# A nanobody against the helical face of TenI

The target was the regulatory protein TenI from Clostridia, possibly one domain of it: MNTFMYRKYICITNKHLVSGSGGAECTMNEYITQIEKCVALHPYAMILREKDMDRQDYRELARHIQVMCREASVKMFVHSDISVAEYAGCGNVHFSMEHFKQMCDEQADVIKRLDCVSVSCHSMEEAVNAVRAGADQVVLGTIFETQCKPGKIGAGLSFLKEVCRAAHTVNTTVKVFAIGGIKPDNIDKVLEAGADGGCMMSWFMQHN

The starting nanobody was: EVQLVESGGGLVQAGGSLRLSCVASGITFSNRHMAWYRQPPGNERDWVATIYRGVTEYADSVKGRFTVSRDNAKNTLYLQMNSLEPEDTATYYCWDIKSLIWGQGTLVTVSS

Computed backbone of the complex, before any changes:
Amino acid sequence: MNTFMYRKYICITNKHLVSGSGGAECTMNEYITQIEKCVALHPYAMILREKDMDRQDYRELARHIQVMCREASVKMFVHSDISVAEYAGCGNVHFSMEHFKQMCDEQADVIKRLDCVSVSCHSMEEAVNAVRAGADQVVLGTIFETQCKPGKIGAGLSFLKEVCRAAHTVNTTVKVFAIGGIKPDNIDKVLEAGADGGCMMSWFMQHN
Amino acid sequence: EVQLVESGGGLVQAGGSLRLSCVASGITFSNRHMAWYRQPPGNERDWVATIYRGVTEYADSVKGRFTVSRDNAKNTLYLQMNSLEPEDTATYYCWDIKSLIWGQGTLVTVSS
Repeated sequence: MNTFMYRKYICITNKHLVSGSGGAECTMNEYITQIEKCVALHPYAMILREKDMDRQDYRELARHIQVMCREASVKMFVHSDISVAEYAGCGNVHFSMEHFKQMCDEQADVIKRLDCVSVSCHSMEEAVNAVRAGADQVVLGTIFETQCKPGKIGAGLSFLKEVCRAAHTVNTTVKVFAIGGIKPDNIDKVLEAGADGGCMMSWFMQHN
Repeated sequence: EVQLVESGGGLVQAGGSLRLSCVASGITFSNRHMAWYRQPPGNERDWVATIYRGVTEYADSVKGRFTVSRDNAKNTLYLQMNSLEPEDTATYYCWDIKSLIWGQGTLVTVSS
């Protein structure tokens, strides 16, 4: 297996998408086994995004998954919770645009001390504003139509290309990742549009 | 069935050393993601150290004083604790992340 094949992807976790025995919801053991498989593919990064997980469980999981990711040279992002990131020894946090704006308004010093700030964006305005406010990377969606949001028409590759140009005009080093309907069979077009890569959730959570 | 049994706790004077052991059964131990936690009296359980493959990490409060290691042939996780301080007094637990199994704990008391 070519360990560099997956360096263009961000793995987004979702325990609900991991299959358990007999089609049941997966156990924590099965979930962690799946996380190990994903880390072994050496994606660019993993966003540990478990909105339905008990906070104490998420906190402990984050610390231990951070060790797995560091061992494999995979960047891990904690979703939203600064105190969990601190507990995990992880300087990388992924925010919604709304939460990022609030943090910038109320706790700018905390944002400045992070190693990597990642922000979910859904428009040109959000992406440019996030980059101006200090985001190190943006996750831009929804690019293609996806089963997770049936009926939502993706914004397409022309939109992605325009956002990449605008973001790099503001900060030449910022990274832009596409999300929504990203698959191995369309990633080359995402890269051609100027993005640094793409995010996948179901593909990683269900990968054998 | 996974079981974790801690041992090696006891009473020690400040500045002393102890080595804790955690014997695991029911798992393939090599490269396993294992951790030590401690629960000081009247407080919540705090993370102490983690070992995963060749990587070790430590809480800031124990760096340079504690060392986590393992012997795969004996299915045993160790915590070497040096330069002990009264604030290290706690029940120490080992933990296996994949099974979510905790041991029963071993009490360490550091007298001043």

The site was a helical surface of the target, where nonpolar Met28, Ile32, Val67 and Met68 lay near His64, among charged residues such as Glu36, Glu60, Arg63, Arg70 and Glu71. The nanobody met it with its three CDR loops and framework residues Tyr37 and Trp47. Numbering is sequential along each chain and follows no antibody scheme.

All structures and rankings here came from computed predictions of the interface, with no affinity measured. Each round mutated the parent, meaning the best nanobody so far, and was compared with it.

## CDR2 and CDR3 against the helices

Round 1 combined Y52D+I97V+S99E. In the binder, Tyr52 had rested on target Val67, Met68 and Glu71, Ile97 had lain against target Ile32 and His64, and Ser99 had grazed target Asn29. The variant ranked far worse, with no reliable pose. It shrank packing side chains and added negative charge near an acidic surface, but no single mutation could be blamed.

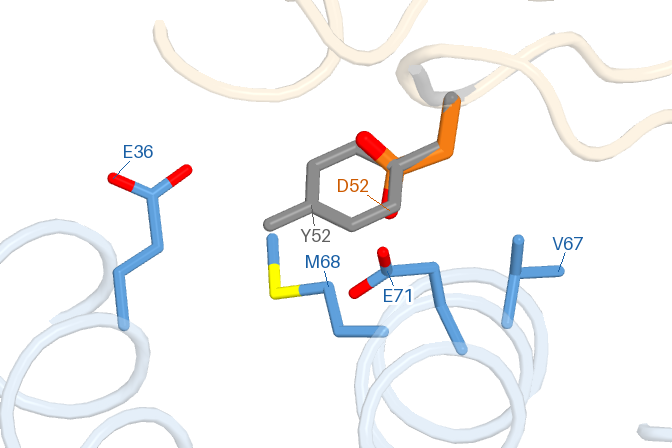
Y52D, laid onto the parent's pose, near target Glu36, Val67, Met68 and Glu71, with the old side chain gray, the new one orange and target residues blue. These views use one predicted model apiece and draw its polar contacts as dashes; some don't hold up in repeat predictions, and the text doesn't count them.

In round 2, E57Q replaced a CDR2 glutamate that touched target Val67 and formed a salt bridge with target Arg70. This ranked worse, and its placement was uncertain. Glutamine may have kept the bulk of glutamate without the attraction that offset it.

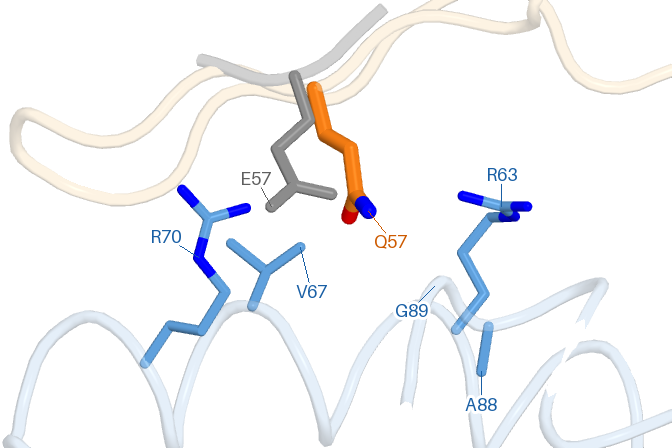
E57Q near target Arg63, Val67 and Arg70.

Round 3 brought T50V+E57F+S99T. Binder Thr50 had sat against target His64 and Val67, Glu57 had paired with target Arg70, and Ser99 was peripheral. The combination ranked far worse and could not be placed with confidence. A bulky ring at 57 or the missing hydroxyl at 50 could have contributed.

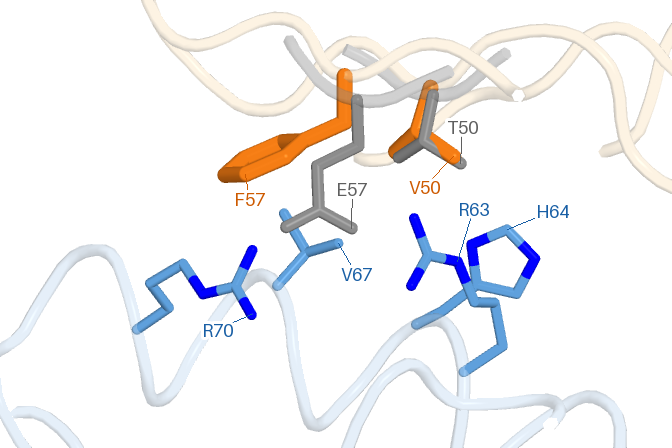
E57F and T50V with target Arg63, His64, Val67 and Arg70.

I97E, in round 4, changed the CDR3 isoleucine lying against target Ile32 and His64. It ranked far worse, leaving no dependable pose. A carboxylate is costly to strip of water, which probably made it unsuitable for this largely nonpolar spot.

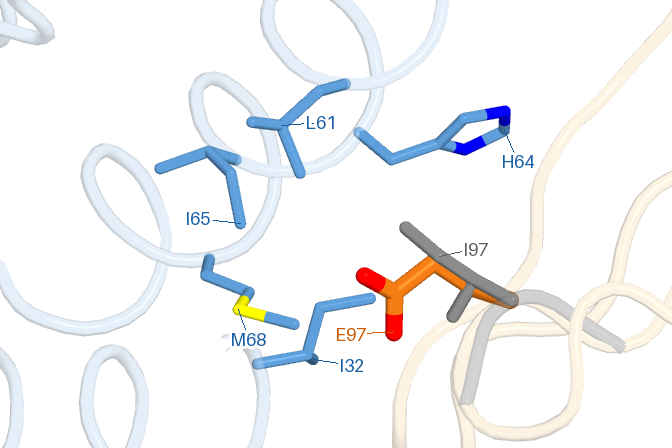
I97E, laid onto the parent's pose, among target Ile32, Leu61, His64, Ile65 and Met68.

Round 5 tried Y52S+T56N+L100V. Binder Tyr52 had covered target Val67, Met68 and Glu71, Thr56 had no lasting contact, and Leu100 had leaned on target Met28. The result ranked far worse, with no convincing arrangement on the target. Lost packing at 52 or 100 was a plausible cause, though neither was isolated.

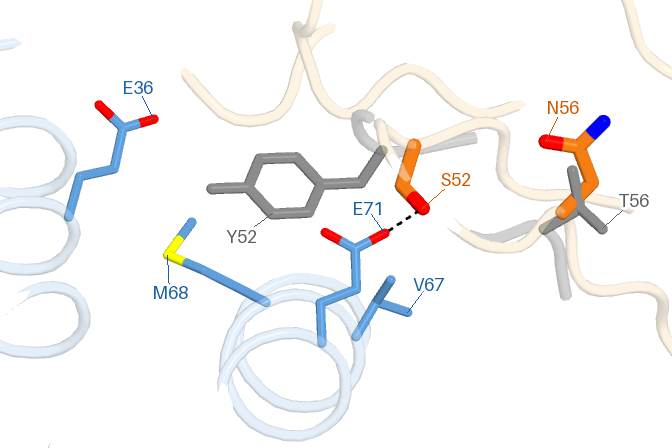
Y52S and T56N with target Glu36, Val67, Met68 and Glu71.

Round 6 made K98I. This CDR3 lysine had formed a salt bridge with target Glu36, touched and hydrogen-bonded to target Thr33, and made a backbone hydrogen bond with target Asn29. The mutant ranked far worse and lacked a trustworthy pose. Isoleucine can offer neither a charge nor a side-chain hydrogen bond, the likely reason. The starting design remained the parent.

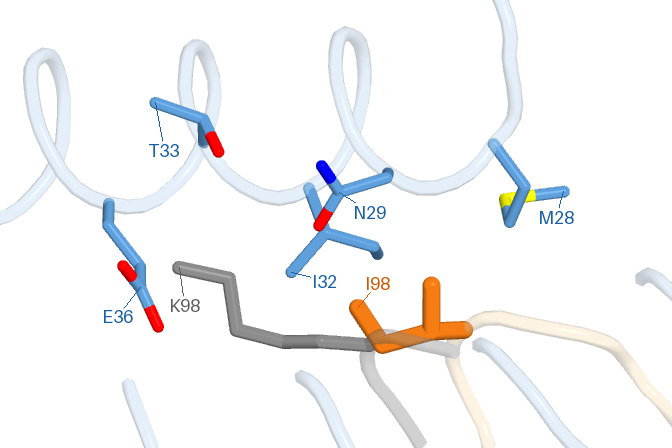
K98I near target Asn29, Ile32, Thr33 and Glu36.

## The patch around target Glu71

In round 7, R53K altered a CDR2 arginine that lay against target Glu71 in a salt bridge. It ranked better and became the parent. Lys53 kept both the packing and the salt bridge, while binder Tyr52 gained a hydrogen bond to target Glu36. The slimmer cation may have let the loop settle differently.

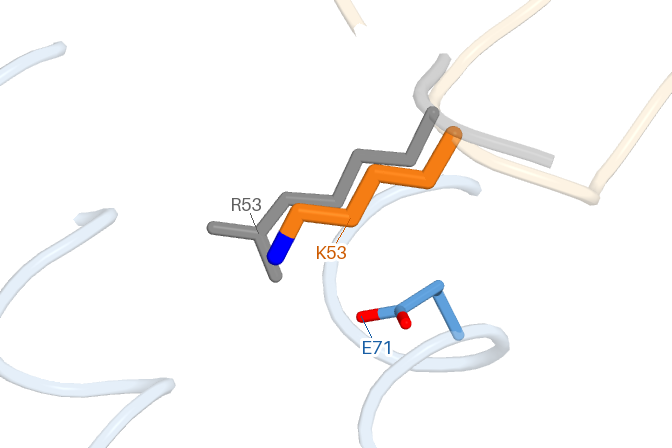
R53K beside target Glu71.

Round 8 tested Y52W, at the tyrosine that now bonded to target Glu36 as well as covering target Val67, Met68 and Glu71. The variant ranked worse. Trp52 kept the packing but not the hydrogen bond, and binder Lys53 lost its hold on target Glu71. Binder Thr50 moved from target Val67 to His64, and binder Lys98 reached target Ile32. The larger ring probably displaced its neighbors.

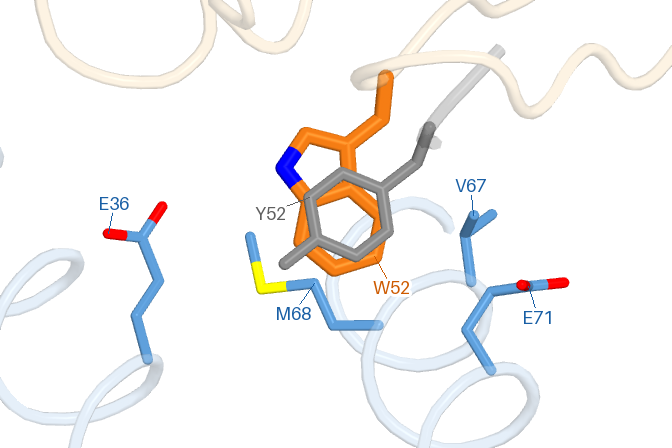
Y52W with target Glu36, Val67, Met68 and Glu71.

T50I+Y52T+I97V followed in round 9. In this parent, binder Thr50 touched target Val67, Tyr52 held the contacts just described, and Ile97 touched target His64. The trio ranked far worse, and no credible pose emerged. As in rounds 1 and 5, a small residue had replaced the ring at 52, which suggested a need for its broad surface without proving it.

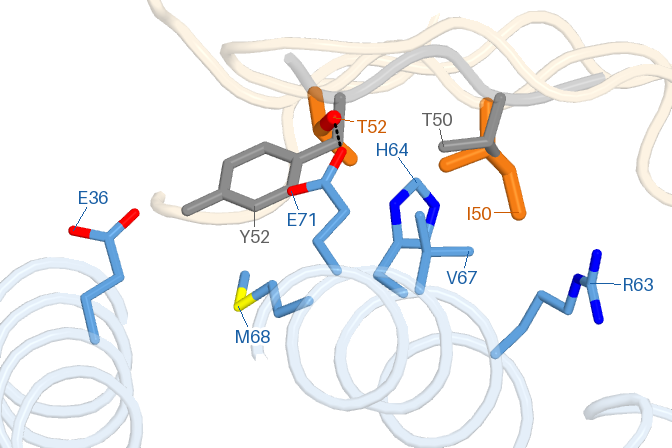
Y52T and T50I near target Glu36, His64, Val67, Met68 and Glu71.

Round 10 introduced V55A, at a CDR2 valine resting on target Val67 and Glu71. It ranked worse. Ala55 still touched Glu71 but no longer Val67, presumably because a methyl group was too short to reach.

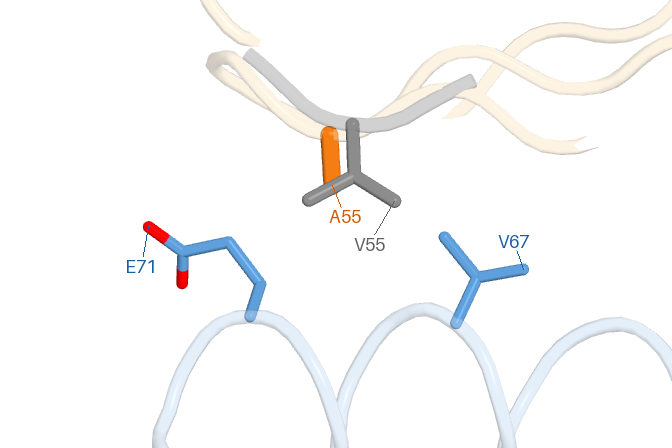
V55A with target Val67 and Glu71.

## Beside target His64 and Arg70

Round 11 made I97T, at the isoleucine contacting target His64. This ranked far worse, without a well-defined pose. Threonine is branched like isoleucine but smaller and polar, so the position appeared to need more nonpolar surface.

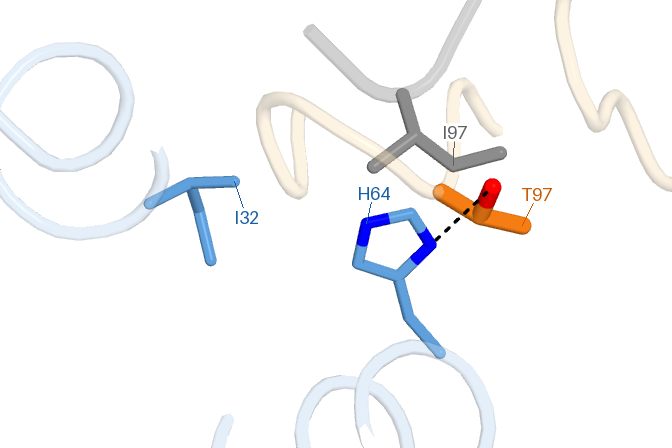
I97T near target Ile32 and His64.

In round 12, E57R changed the glutamate that touched target Val67 and paired with target Arg70. The mutant ranked far worse, and its position on the target was unresolved. A long, positive side chain would probably have been repelled by target Arg70 and nearby Arg63.

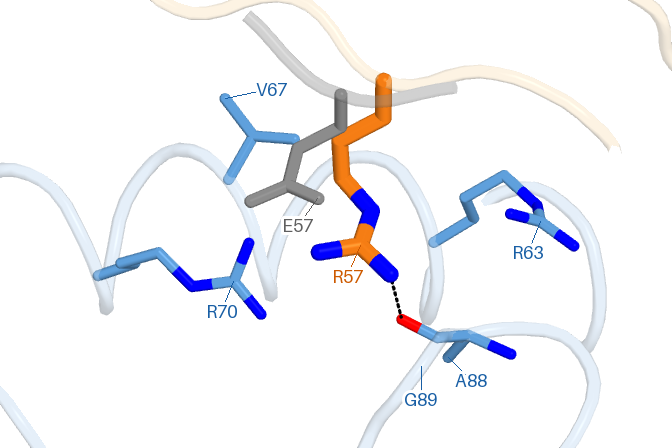
E57R near target Arg63, Val67 and Arg70.

Round 13 returned with I97L to the isoleucine beside target His64. It ranked far better and was carried forward with R53K. Leu97 contacted both target Ile32 and His64. Binder His33 traded target Met68 for Val67, binder Leu100 reached target Asn29, and binder Tyr52 lost its bond to target Glu36, which was evidently dispensable. Leucine has the same size as isoleucine but branches farther from the backbone, so a better-fitting shape was the likely explanation.

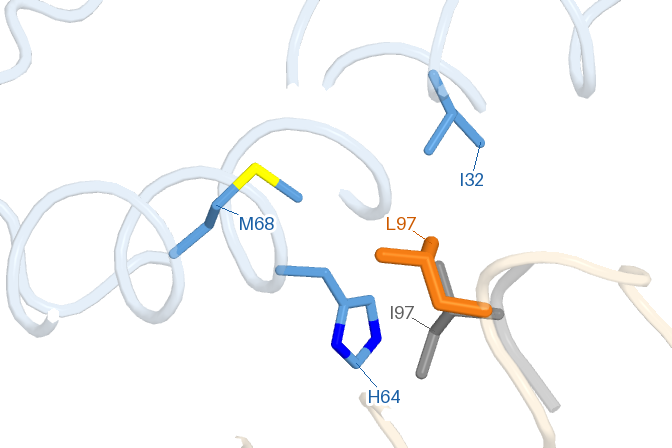
I97L with target Ile32, His64 and Met68.

## The CDR2 turn and the surrounding loops

T56F, in round 14, replaced a threonine with no persistent target contact. The variant ranked about level with the parent and was not kept. Phe56 found no partner either, so its added surface apparently went unused.

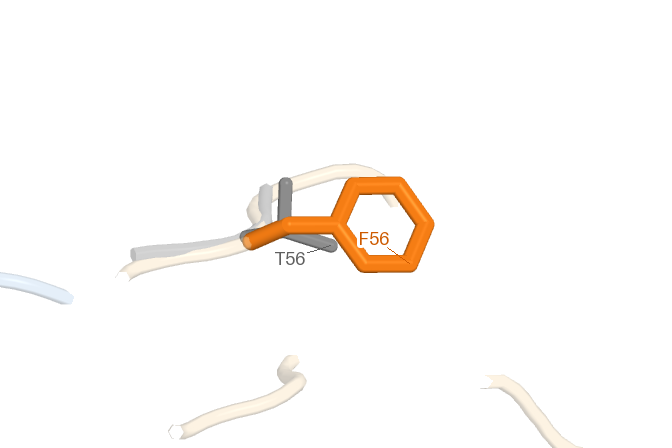
T56F, with no target residue close enough to draw.

Round 15 tried G54R, at a glycine that likewise stood clear of the target. The ranking was essentially unchanged, and the parent stayed. Arg54 made no steady contact and probably faced the solvent.

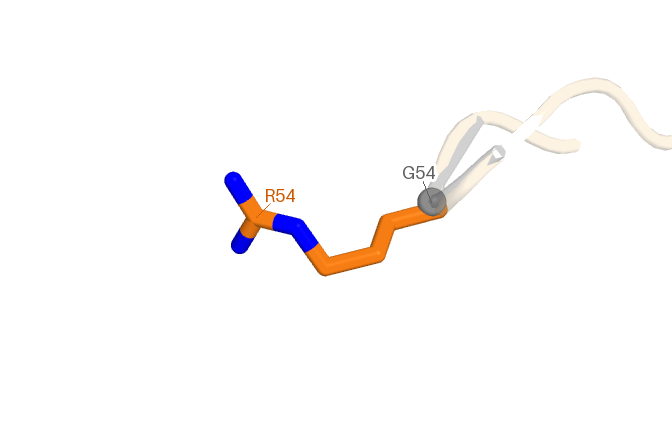
G54R, with no target residue near enough to show.

Round 16 repeated V55A in the Leu97 parent, where binder Val55 still lay on target Val67 and Glu71. This time it ranked far worse. Alanine again retained only the Glu71 contact. Seeing the same loss in two parents strengthened the inference that covering target Val67 mattered.

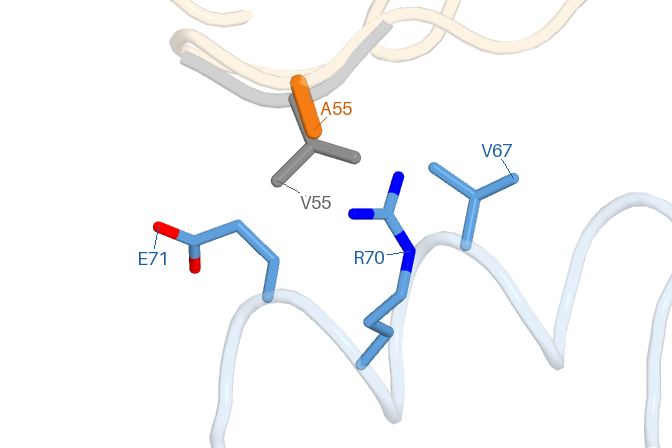
V55A near target Val67, Arg70 and Glu71.

Round 17 combined K53L+S99T+L100R. Binder Lys53 had paired with target Glu71, Ser99 had brushed target Asn29, and Leu100 had rested on target Met28 and Asn29. The design ranked far worse, and its pose shifted. Leu53 only skimmed target Val67 and Glu71, Thr99 had no stable contact, and Arg100 touched target Met28 and formed a salt bridge with target Asp57. Binder His33 moved from target Val67 toward Glu60 and Arg63, binder Trp47 slid from target Arg63 to Arg59, and binder Tyr37 lost its hydrogen bond to target His64. Losing one salt bridge and gaining another elsewhere may have pulled the nanobody out of register.

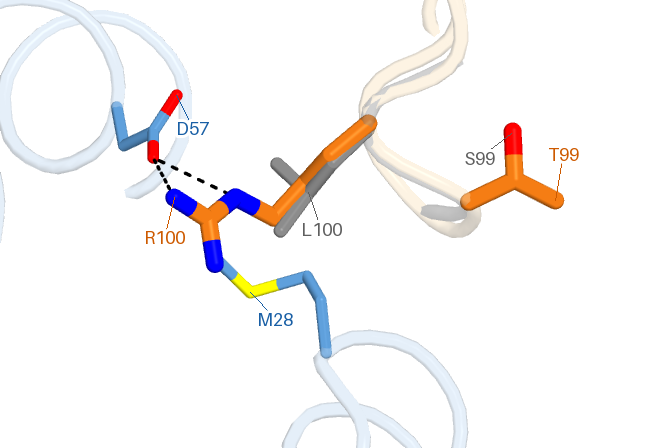
L100R and S99T with target Met28 and Asp57, the old binder laid onto the new pose.

Round 18 brought H33L+G54R+E57A. Binder His33, in CDR1, had hydrogen-bonded to target His64 and lain against it and Val67. Gly54 had been out of contact, and Glu57 had touched target Val67 and paired with Arg70. The variant ranked far better and became the parent. Leu33 settled against target His64 and Met68, and binder Thr50 now hydrogen-bonded to His64. Arg54 stayed free, while Ala57 just grazed target Arg63, Val67 and Arg70. Binder Leu97 lost target His64, and binder Leu100 lost target Asn29.

Since G54R alone had been neutral, the gain probably came from 33, 57 or both, which were not separated. Leucine may have suited the nonpolar Met68 surface, and alanine may have been small enough to fit without a compensating charge. The salt bridge to target Arg70 was not essential in this combination.

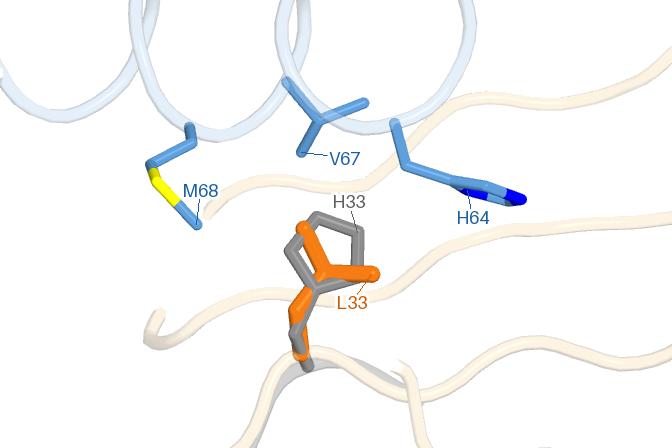
H33L with target His64, Val67 and Met68.

## What this target wants from a binder

The best design overall carried H33L+R53K+G54R+E57A+I97L. It ranked far better than the start and had a confidently predicted interface.

Its sequence was: EVQLVESGGGLVQAGGSLRLSCVASGITFSNRLMAWYRQPPGNERDWVATIYKRVTAYADSVKGRFTVSRDNAKNTLYLQMNSLEPEDTATYYCWDLKSLIWGQGTLVTVSS

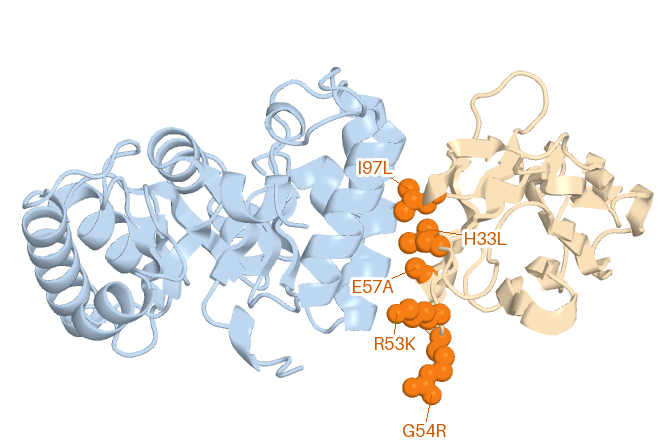
The whole final complex, with the target pale blue, the binder pale orange and the side chains that differ from the start as orange spheres.

The predictions favored nonpolar cover for the middle of the site: binder Leu97 on target Ile32, Val55 on target Val67, Tyr52 on target Met68 and Glu71, and, with less direct evidence, Leu33 on target His64 and Met68. Around these, they favored positive charges facing acidic residues, with binder Lys53 at target Glu71 and Lys98 at target Glu36.

Binder Tyr37 and Thr50 hydrogen-bonded to target His64, and Tyr37 also to target Glu60. Binder Trp95, Trp47 and Leu100 lay against target His64, Arg63 and Met28, respectively. None of these was mutated alone, so their individual importance remained unknown.

The predictions disfavored polar or acidic residues at binder position 97, alanine at 55, isoleucine at 98 and tryptophan at 52. Small residues at 52 also fared poorly, though always alongside other mutations. At 57, glutamate or, in the final combination, alanine was accommodated, whereas glutamine and especially arginine were residues to avoid. Positions 54 and 56 accepted large side chains with no predicted gain.